The binder covers one face of a winged helix-turn-helix domain from Methylophaga sp., a surface that runs from the target's helices across a loop and onto its strands. It offers nonpolar side chains interspersed with charged ones, notably arginines, and the binder lays two helices against it. All structures and effects on binding described here come from computer prediction, not from experiment.

Target sequence: MNNPNIDNQALDAKYSSASGDRMALLKHLNEKRVTTLQAREELGVMSPAPRILELRRMGHNIITHRRYERDITGRNHYQAEYELIAGGAS

Starting binder sequence: MSLERRLRRIIRGYRRDLRSLAREARAWIQEIRQARAQGLISEEQYRRKLRQVRAAYREALRELRELYQQQFDNAEAEDRARRRRRRRR

A model of the two together, with the target as the first chain:
């Protein structure tokens, strides 16, 4: 018997990874600001920008601060720092 | 993994994330348009909400471009280092 549930489970796990990324971001944003670097290295969220847009659409009041830092090679980098504003609409 | 395969994987991820951002922004704009058409928000609220979505979308695009540019640069730097090691042998 061909078991389509196995294929659905694999697909669900893949899309659950995006849902899991949103949960991880939201959980940590309730405690502190989260930078793009922290999202990648501490939370395993490799592409936070799409997840943040999704969270904003869901009604979360997330503010993006831009940090402009010069790296060791002399190139300037933008790094987003996300902040969740609890308790109110912006 | 060859440089070409690494770059293709990076580009594929970038395109996937671009599609996700565009889809989300379009859906959000449609919700705002529907609210205006239904009289649930004023014309001023409508313009403000659209400005907010556009700004959020532009920020997400910038962050996405920077993220994938770094991945692209890292892949090329690692490939150069591998080629340099081979020439020394």

Each mutant carries one or more replacements in the binder and is compared with the parent, meaning the best design up to that point.

What does Glu24Met do? On the binder's first helix, Glu24 lies against target Leu53, Glu54 and Arg57, forming a salt bridge with the arginine while sitting near the like charge of Glu54.

Result: The mutant is inferior by the score, and no reliable bound structure emerges. Losing the salt bridge probably costs more than relieving the repulsion gains.

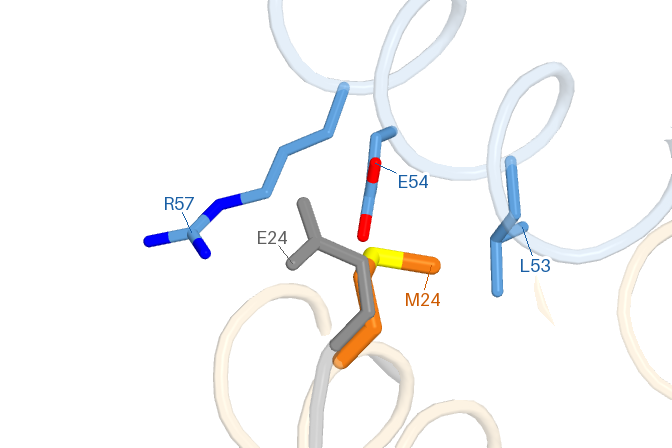
Glu24Met laid onto the parent's pose near target Leu53, Glu54 and Arg57, with the old side chain gray, the new one orange and the target's residues blue. Throughout, dashed lines are the polar contacts of just the one model drawn; the text goes by what most predictions agree on, which may be fewer bonds.

How does Arg62Glu fare? Arg62, on the binder's second helix, rests against target Arg66, bringing two positive charges together.

Result: Predicted affinity is higher, and the mutant becomes the parent. Glu62 forms a salt bridge with Arg66, although binder Glu66 loses its packing on target Tyr78. Turning repulsion into attraction is the likely benefit.

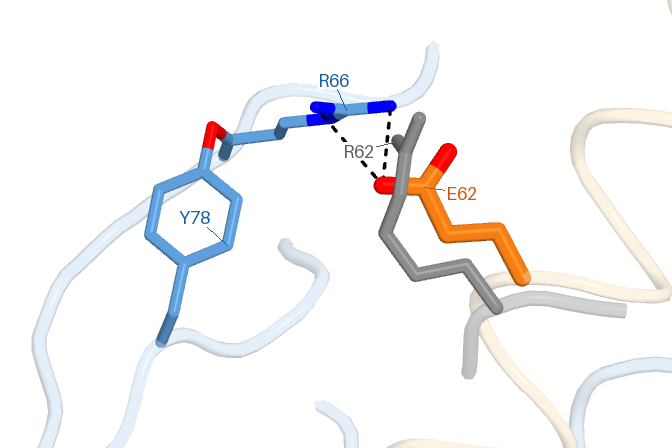
Arg62Glu with target Arg66 and Tyr78.

What follows from Ser20Glu + Glu59Asp? Ser20 only grazes target Pro50, Arg51 and Glu54. Glu59 makes a salt bridge with target Arg56 and both packs against and hydrogen bonds to target Thr64.

Result: The pair is predicted to be strongly deleterious, leaving the binder's placement uncertain. Aspartate may be too short to reach both partners, or Glu20 may repel target Glu54; the two effects cannot be separated.

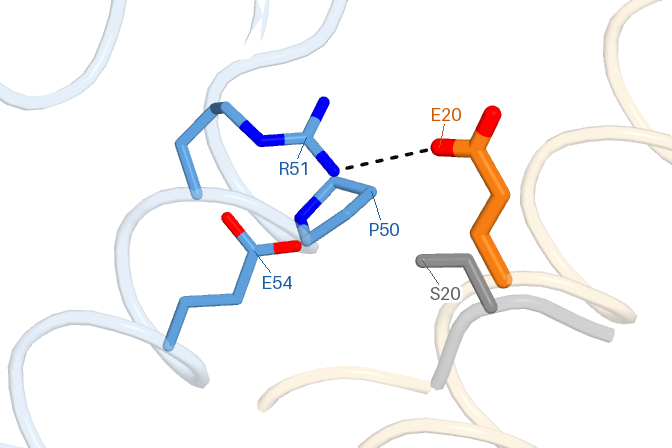
Ser20Glu with target Pro50, Arg51 and Glu54.

How about Glu59Met + Ala60Glu + Tyr68Leu? Glu59 engages target Arg56 and Thr64, Ala60 brushes target Ala49, and Tyr68 hydrogen bonds to target Ser47.

Result: This mutant is inferior by the score and cannot be docked with confidence. Methionine and leucine cannot reproduce the old polar contacts, and Glu60 puts a charge beside a nonpolar residue. Any of these could be responsible.

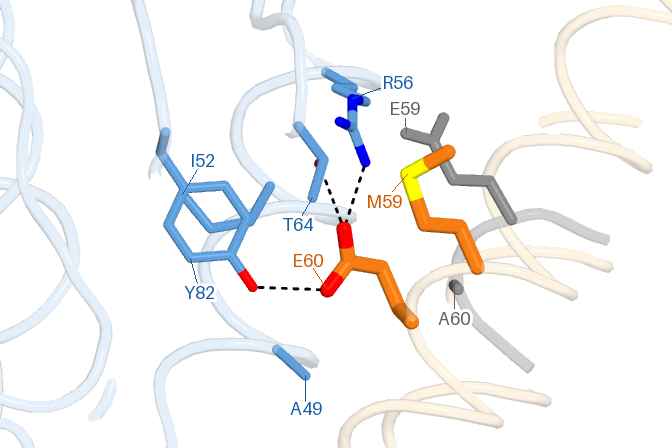
Ala60Glu and Glu59Met with target Ala49, Ile52, Arg56, Thr64 and Tyr82.

Where does Glu59Thr + Leu67Arg + Gln71Asn lead? Besides Glu59, the partner of target Arg56 and Thr64, this alters Leu67, which rests on target Ser47, and Gln71, which lightly touches target Met46.

Result: Predicted affinity is far lower, again without a dependable structure. Arg67 may be repelled by target Arg40. All three mutants lacking Glu59 have done poorly, which suggests that it matters, though none changes it alone.

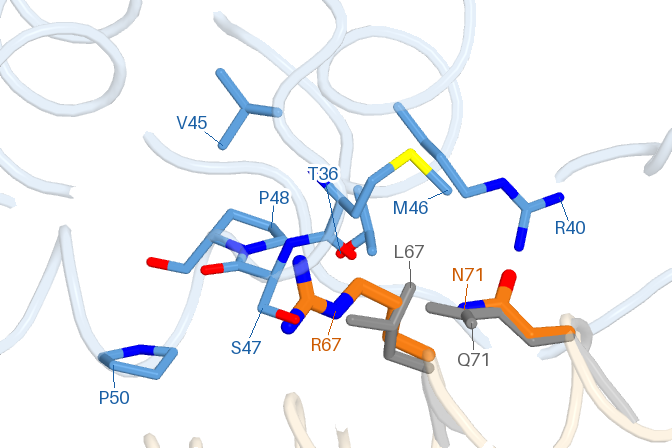
Leu67Arg and Gln71Asn laid onto the parent's pose near target Arg40, Met46, Ser47 and Pro48.

What is the effect of Leu21Ile? Leu21, on the first helix, sits on the nonpolar patch formed by target Pro50 and Leu53.

Result: The replacement is predicted to stabilize the complex and is carried forward. Ile21 touches the same two residues, so the contacts do not explain the gain; its different branching may simply fit better.

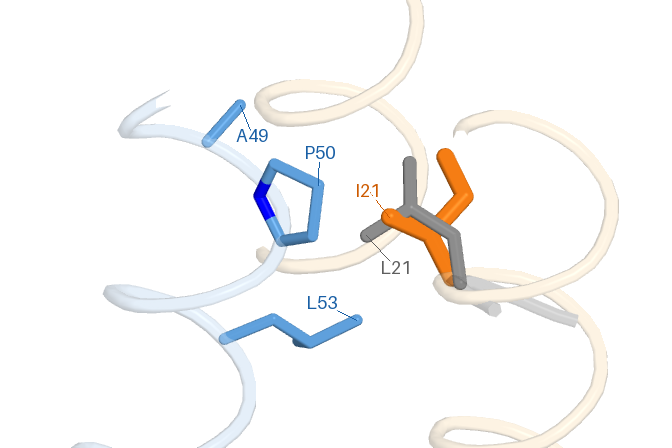
Leu21Ile with target Ala49, Pro50 and Leu53.

What happens with Asp17Met + Ser20Tyr? Asp17 hydrogen bonds to target Ser47 and lies against Pro50, while Ser20 is only in glancing contact with target Pro50, Arg51 and Glu54.

Result: The mutant is markedly inferior by the score. Met17 still packs on Pro50 but lacks the hydrogen bond, and Tyr20 finds no lasting partner. The lost bond, the added bulk or both may account for this.

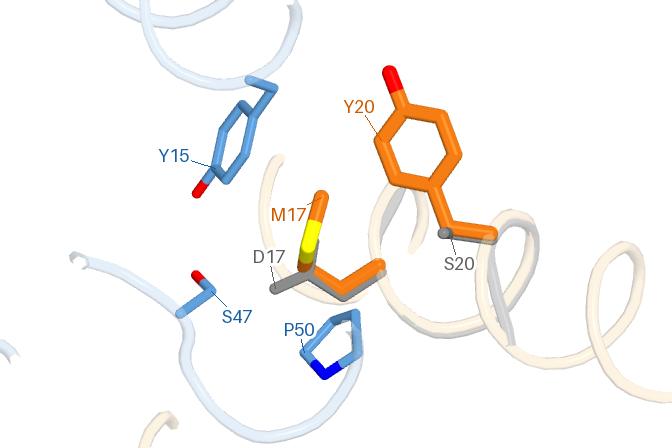
Ser20Tyr and Asp17Met, with the old binder laid onto the new pose, near target Tyr15, Ser47 and Pro50.

How does the complex respond to Glu63Asp + Gln70Asn? Each shortens a side chain by one carbon. Glu63 packs against target Tyr78, Ala80 and Tyr82, hydrogen bonding to the last, and Gln70 both touches and hydrogen bonds to target His77.

Result: The combination is predicted to be beneficial, and both replacements stay. Asp63 keeps its hold on Tyr82 and adds a salt bridge to target Arg66. Asn70 only skims His77 and Tyr78, and binder Leu67 leaves target Ser47. The new salt bridge is a plausible, though unisolated, source of the gain.

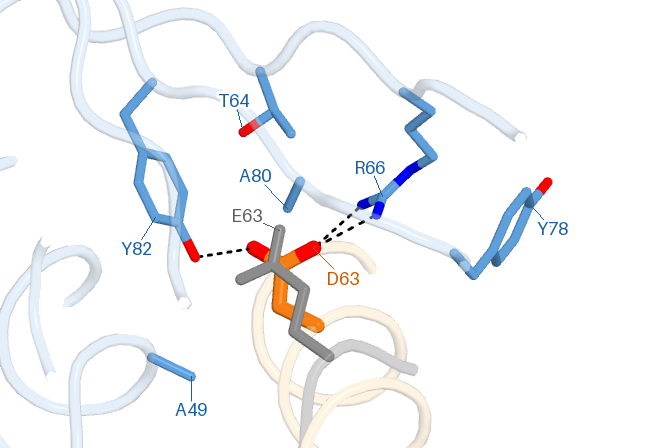
Glu63Asp with target Arg66, Tyr78, Ala80 and Tyr82.

What comes of Ile21Val + Glu24Trp? Ile21 covers target Pro50 and Leu53, and Glu24 lies on target Leu53 and Glu54 while pairing with Arg57.

Result: These replacements are predicted to destabilize the complex greatly. Val21 retains both partners, and Trp24 reaches target Tyr15, Glu54 and Arg57 but cannot form a salt bridge. As with Glu24Met, nonpolar bulk seems a poor substitute for charge, although the smaller valine may contribute.

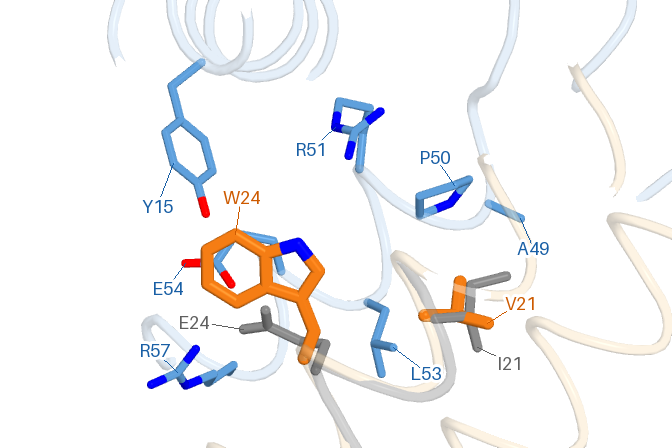
Glu24Trp and Ile21Val with target Tyr15, Pro50, Leu53, Glu54 and Arg57.

What does Ala56Tyr bring? Binder Ala56, on the second helix, makes only faint contact with target Leu53 and Arg56.

Result: Predicted affinity is much lower, and the binding arrangement becomes uncertain. There is probably no room for a ring here: a light contact need not mean an empty pocket.

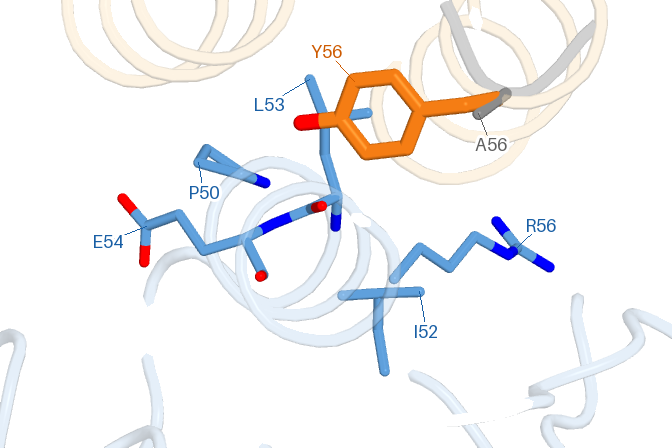
Ala56Tyr laid onto the parent's pose near target Pro50, Leu53 and Arg56.

Does Ala81Glu make a difference? Ala81 lies toward the end of the second helix and has no persistent contact with the target.

Result: The replacement is predicted to be neutral and is not kept. Glu81 finds no steady partner either, which probably explains why its charge matters so little.

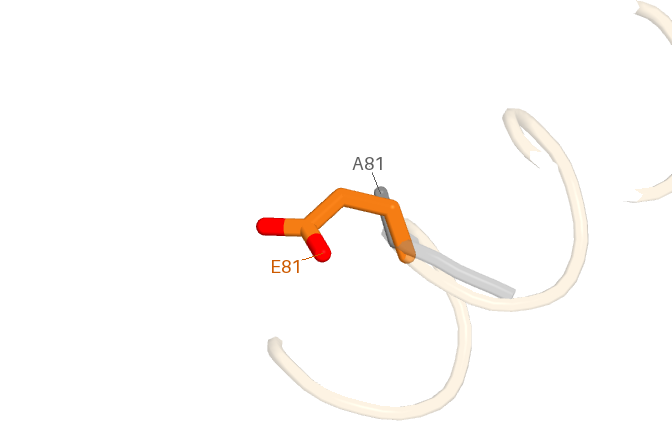
Ala81Glu, with the old binder laid onto the new pose and no target residue near enough to draw.

And Leu67Phe? In the present parent, Leu67 leans on target Arg40.

Result: The mutant is about level by the score, so the parent stands. Phe67 spreads over target Thr36, Arg40 and Pro48, and binder Arg80 is no longer near the like charge of target Arg75. The ring fits, but the contacts do not reveal why it brings no gain.

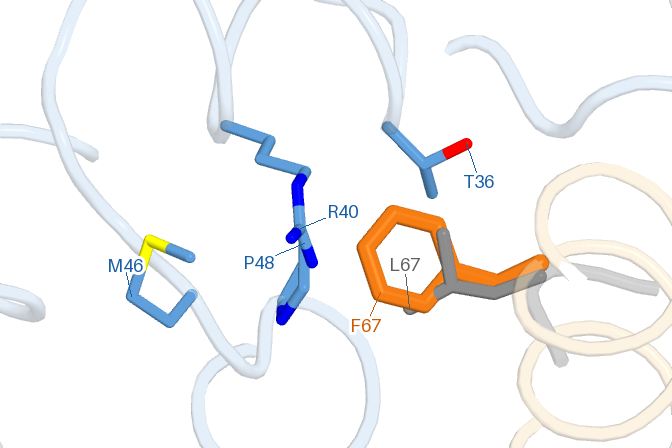
Leu67Phe with target Thr36, Arg40, Met46 and Pro48.

What if Ile21Leu + Glu62Arg + Asp63Glu restores three starting residues? Ile21 sits on target Pro50 and Leu53, Glu62 and Asp63 both form salt bridges with target Arg66, and Asp63 also bonds to target Tyr82.

Result: The reversal is predicted to be highly deleterious. Leu21 keeps the same partners, and Glu63 contacts target Thr64, Tyr78, Ala80 and Tyr82. However, both salt bridges vanish and Arg62 again faces a like charge, consistent with Arg66 favoring acidic neighbors.

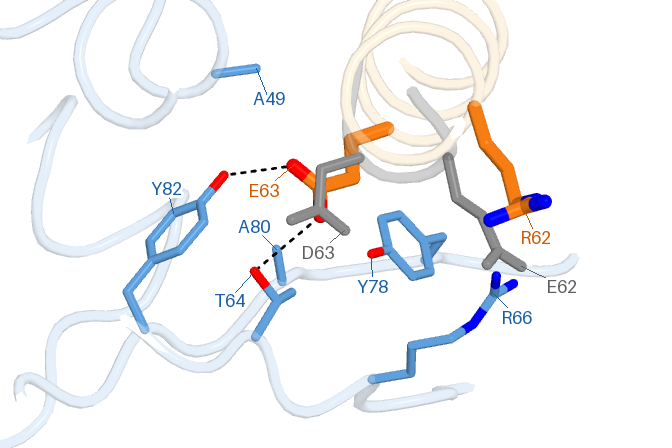
Asp63Glu and Glu62Arg with target Thr64, Arg66, Tyr78, Ala80 and Tyr82.

How does Glu66Leu + Leu67Phe + Gln71Leu compare? Binder Glu66 now forms a salt bridge with target Arg66 and packs on target Tyr78. Leu67 rests on target Arg40, which Gln71 just reaches.

Result: The mutant is superior by the score and becomes the parent. Leu66 gives up the salt bridge but packs on target Tyr78 and Gln79, Phe67 covers target Thr36, Leu37, Arg40 and Pro48, and Leu71 settles against Arg40. Binder Asn70 also gains target Leu37, and binder Ala77 gains target Arg75. Since Leu67Phe alone was neutral, the gain probably needs one or both new leucines, perhaps as part of a wider nonpolar surface.

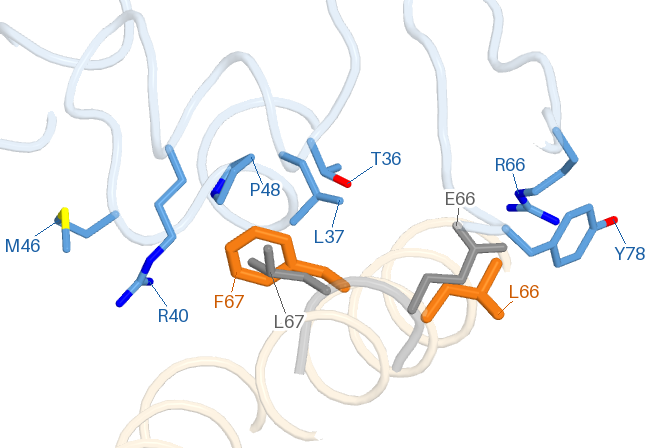
Leu67Phe and Glu66Leu with target Thr36, Leu37, Arg40, Pro48, Arg66 and Tyr78.

What is the outcome of Ala27Met + Leu66Tyr? Ala27, on the first helix, is at the fringe of target Arg57, while Leu66 lies on target Tyr78 and Gln79.

Result: A large destabilization of the complex is predicted. Met27 packs on Arg57, and Tyr66 keeps only Tyr78. Salt bridges appear from binder Glu62 and Asp73 to target Arg66 and Arg75, respectively, but binder Ala60, Asp63 and Phe67 lose their packing on target Leu53, Tyr82 and Leu37. The added bulk may shift the second helix out of place.

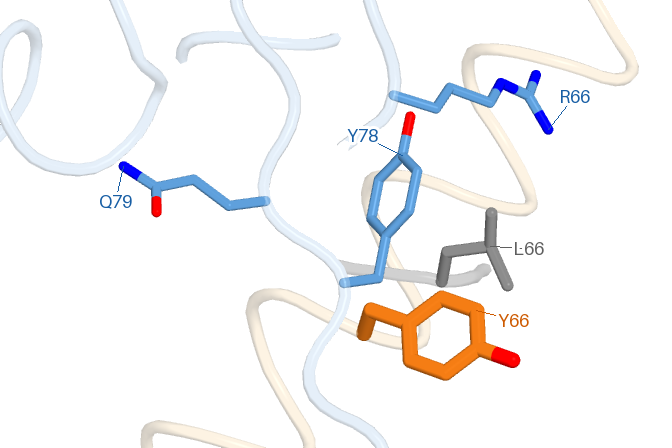
Leu66Tyr with target Arg66, Tyr78 and Gln79.

What does Glu78Asp change? Binder Glu78, far along the second helix, has no regular partner on the target.

Result: Predicted affinity is essentially unchanged, and the replacement is dropped. Asp78 forms a salt bridge with target Arg75, while binder Leu66 loses target Gln79. The two may offset each other, or an exposed salt bridge may add little.

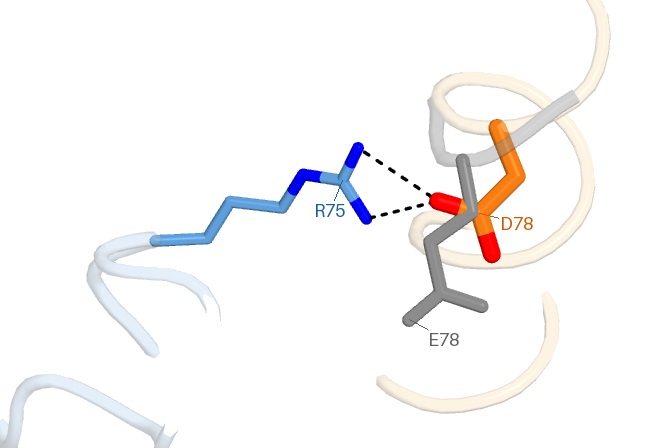
Glu78Asp, with the old binder laid onto the new pose, beside target Arg75.

What about Glu24Ala + Glu62Asn + Asn70Lys? Glu24 pairs with target Arg57 and touches Leu53 and Glu54, and Glu62 rests against target Arg66. Asn70 now packs on target Leu37 and His77 and hydrogen bonds to His77 and the backbone of Tyr78.

Result: The mutant is far inferior by the score. Ala24 retains only Leu53, Asn62 has no stable contact, and Lys70 merely leans on His77. Binder Ser20 gains target Pro50, but binder Asp63, Leu66 and Phe67 each lose some packing. Removing two acids and adding a base probably suits this arginine-rich face poorly.

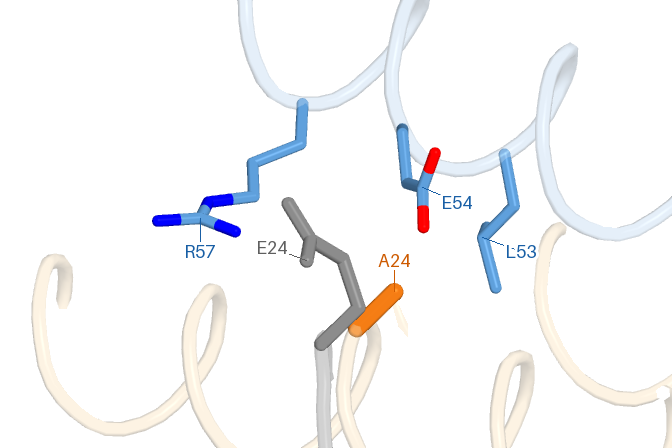
Glu24Ala with target Leu53, Glu54 and Arg57.

What results from Leu64Asp + Phe67Tyr + Asn74Asp? Binder Leu64 touches target Ala49, Phe67 covers target Thr36, Leu37, Arg40 and Pro48, and Asn74 hydrogen bonds to target Arg75.

Result: Predicted affinity is higher, and all three replacements are kept. Asp64 still touches Ala49. Tyr67 preserves the ring's contacts, adds target Met46, and hydrogen bonds to Arg40 and the Met46 backbone. Asp74 forms a salt bridge with Arg75 and both packs on and hydrogen bonds to target His77, despite the nearby negative charge of target Asp71. These new polar contacts likely help, but no replacement can be credited individually.

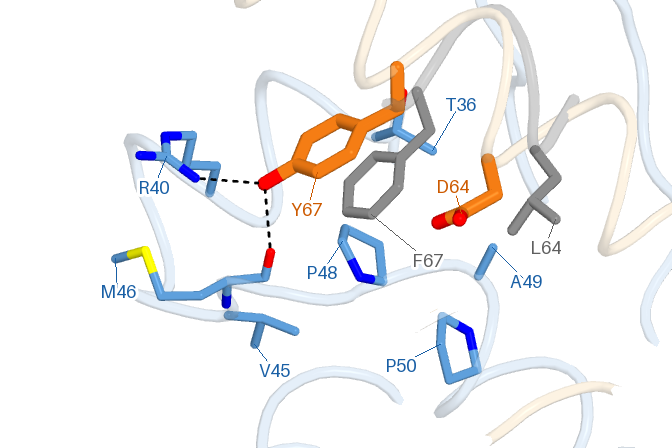
Phe67Tyr and Leu64Asp with target Thr36, Arg40, Met46, Pro48 and Ala49.

This last mutant is the best design overall, far superior to the start by the score and with a confidently predicted interface. It carries Leu21Ile + Arg62Glu + Glu63Asp + Leu64Asp + Glu66Leu + Leu67Tyr + Gln70Asn + Gln71Leu + Asn74Asp.

Final binder sequence: MSLERRLRRIIRGYRRDLRSIAREARAWIQEIRQARAQGLISEEQYRRKLRQVRAAYREALEDDRLYYQNLFDDAEAEDRARRRRRRRR

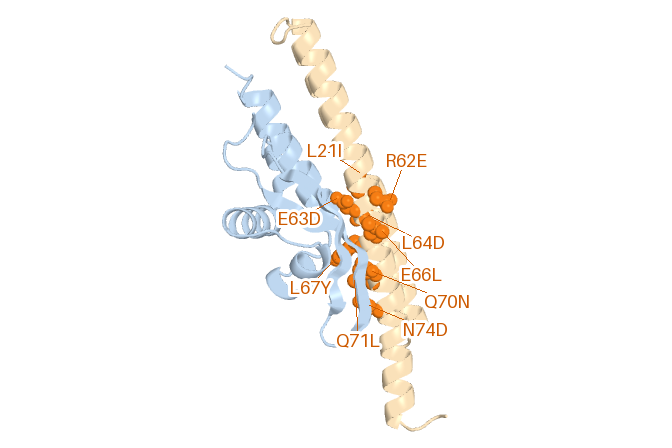
The final complex, with the target pale blue, the binder pale orange and side chains that differ from the start shown as orange spheres.

For this target, the predictions favor acidic side chains facing its arginines: binder Glu24 and Glu31 at Arg57, Glu59 at Arg56, Glu62 and Asp63 at Arg66, and Asp74 at Arg75. They also favor well-fitted packing, with binder Ile21 on target Pro50 and Leu53, Trp28 on Leu53, Arg56 and Arg57, Leu66 on Tyr78 and Gln79, and Leu71 on Arg40. Binder Tyr67 combines a ring with hydrogen bonding near target Arg40 and Met46, while binder Asp17 and Asn70 supply hydrogen bonds to target Ser47 and the Tyr78 backbone. The evidence is most direct for binder positions 21, 24 and 62, which were changed singly; Trp28 and Glu31 were never varied.

The predictions argue against removing the acid at binder position 24, placing a positive charge at 62 or putting a bulky ring at 56. Less certainly, because other replacements came along, they disfavor losing Asp17 or Glu59, enlarging Ser20 or Leu66, and introducing basic residues at 67 or 70. The acidic replacements tried farther out, at binder positions 78 and 81, are predicted to make little difference.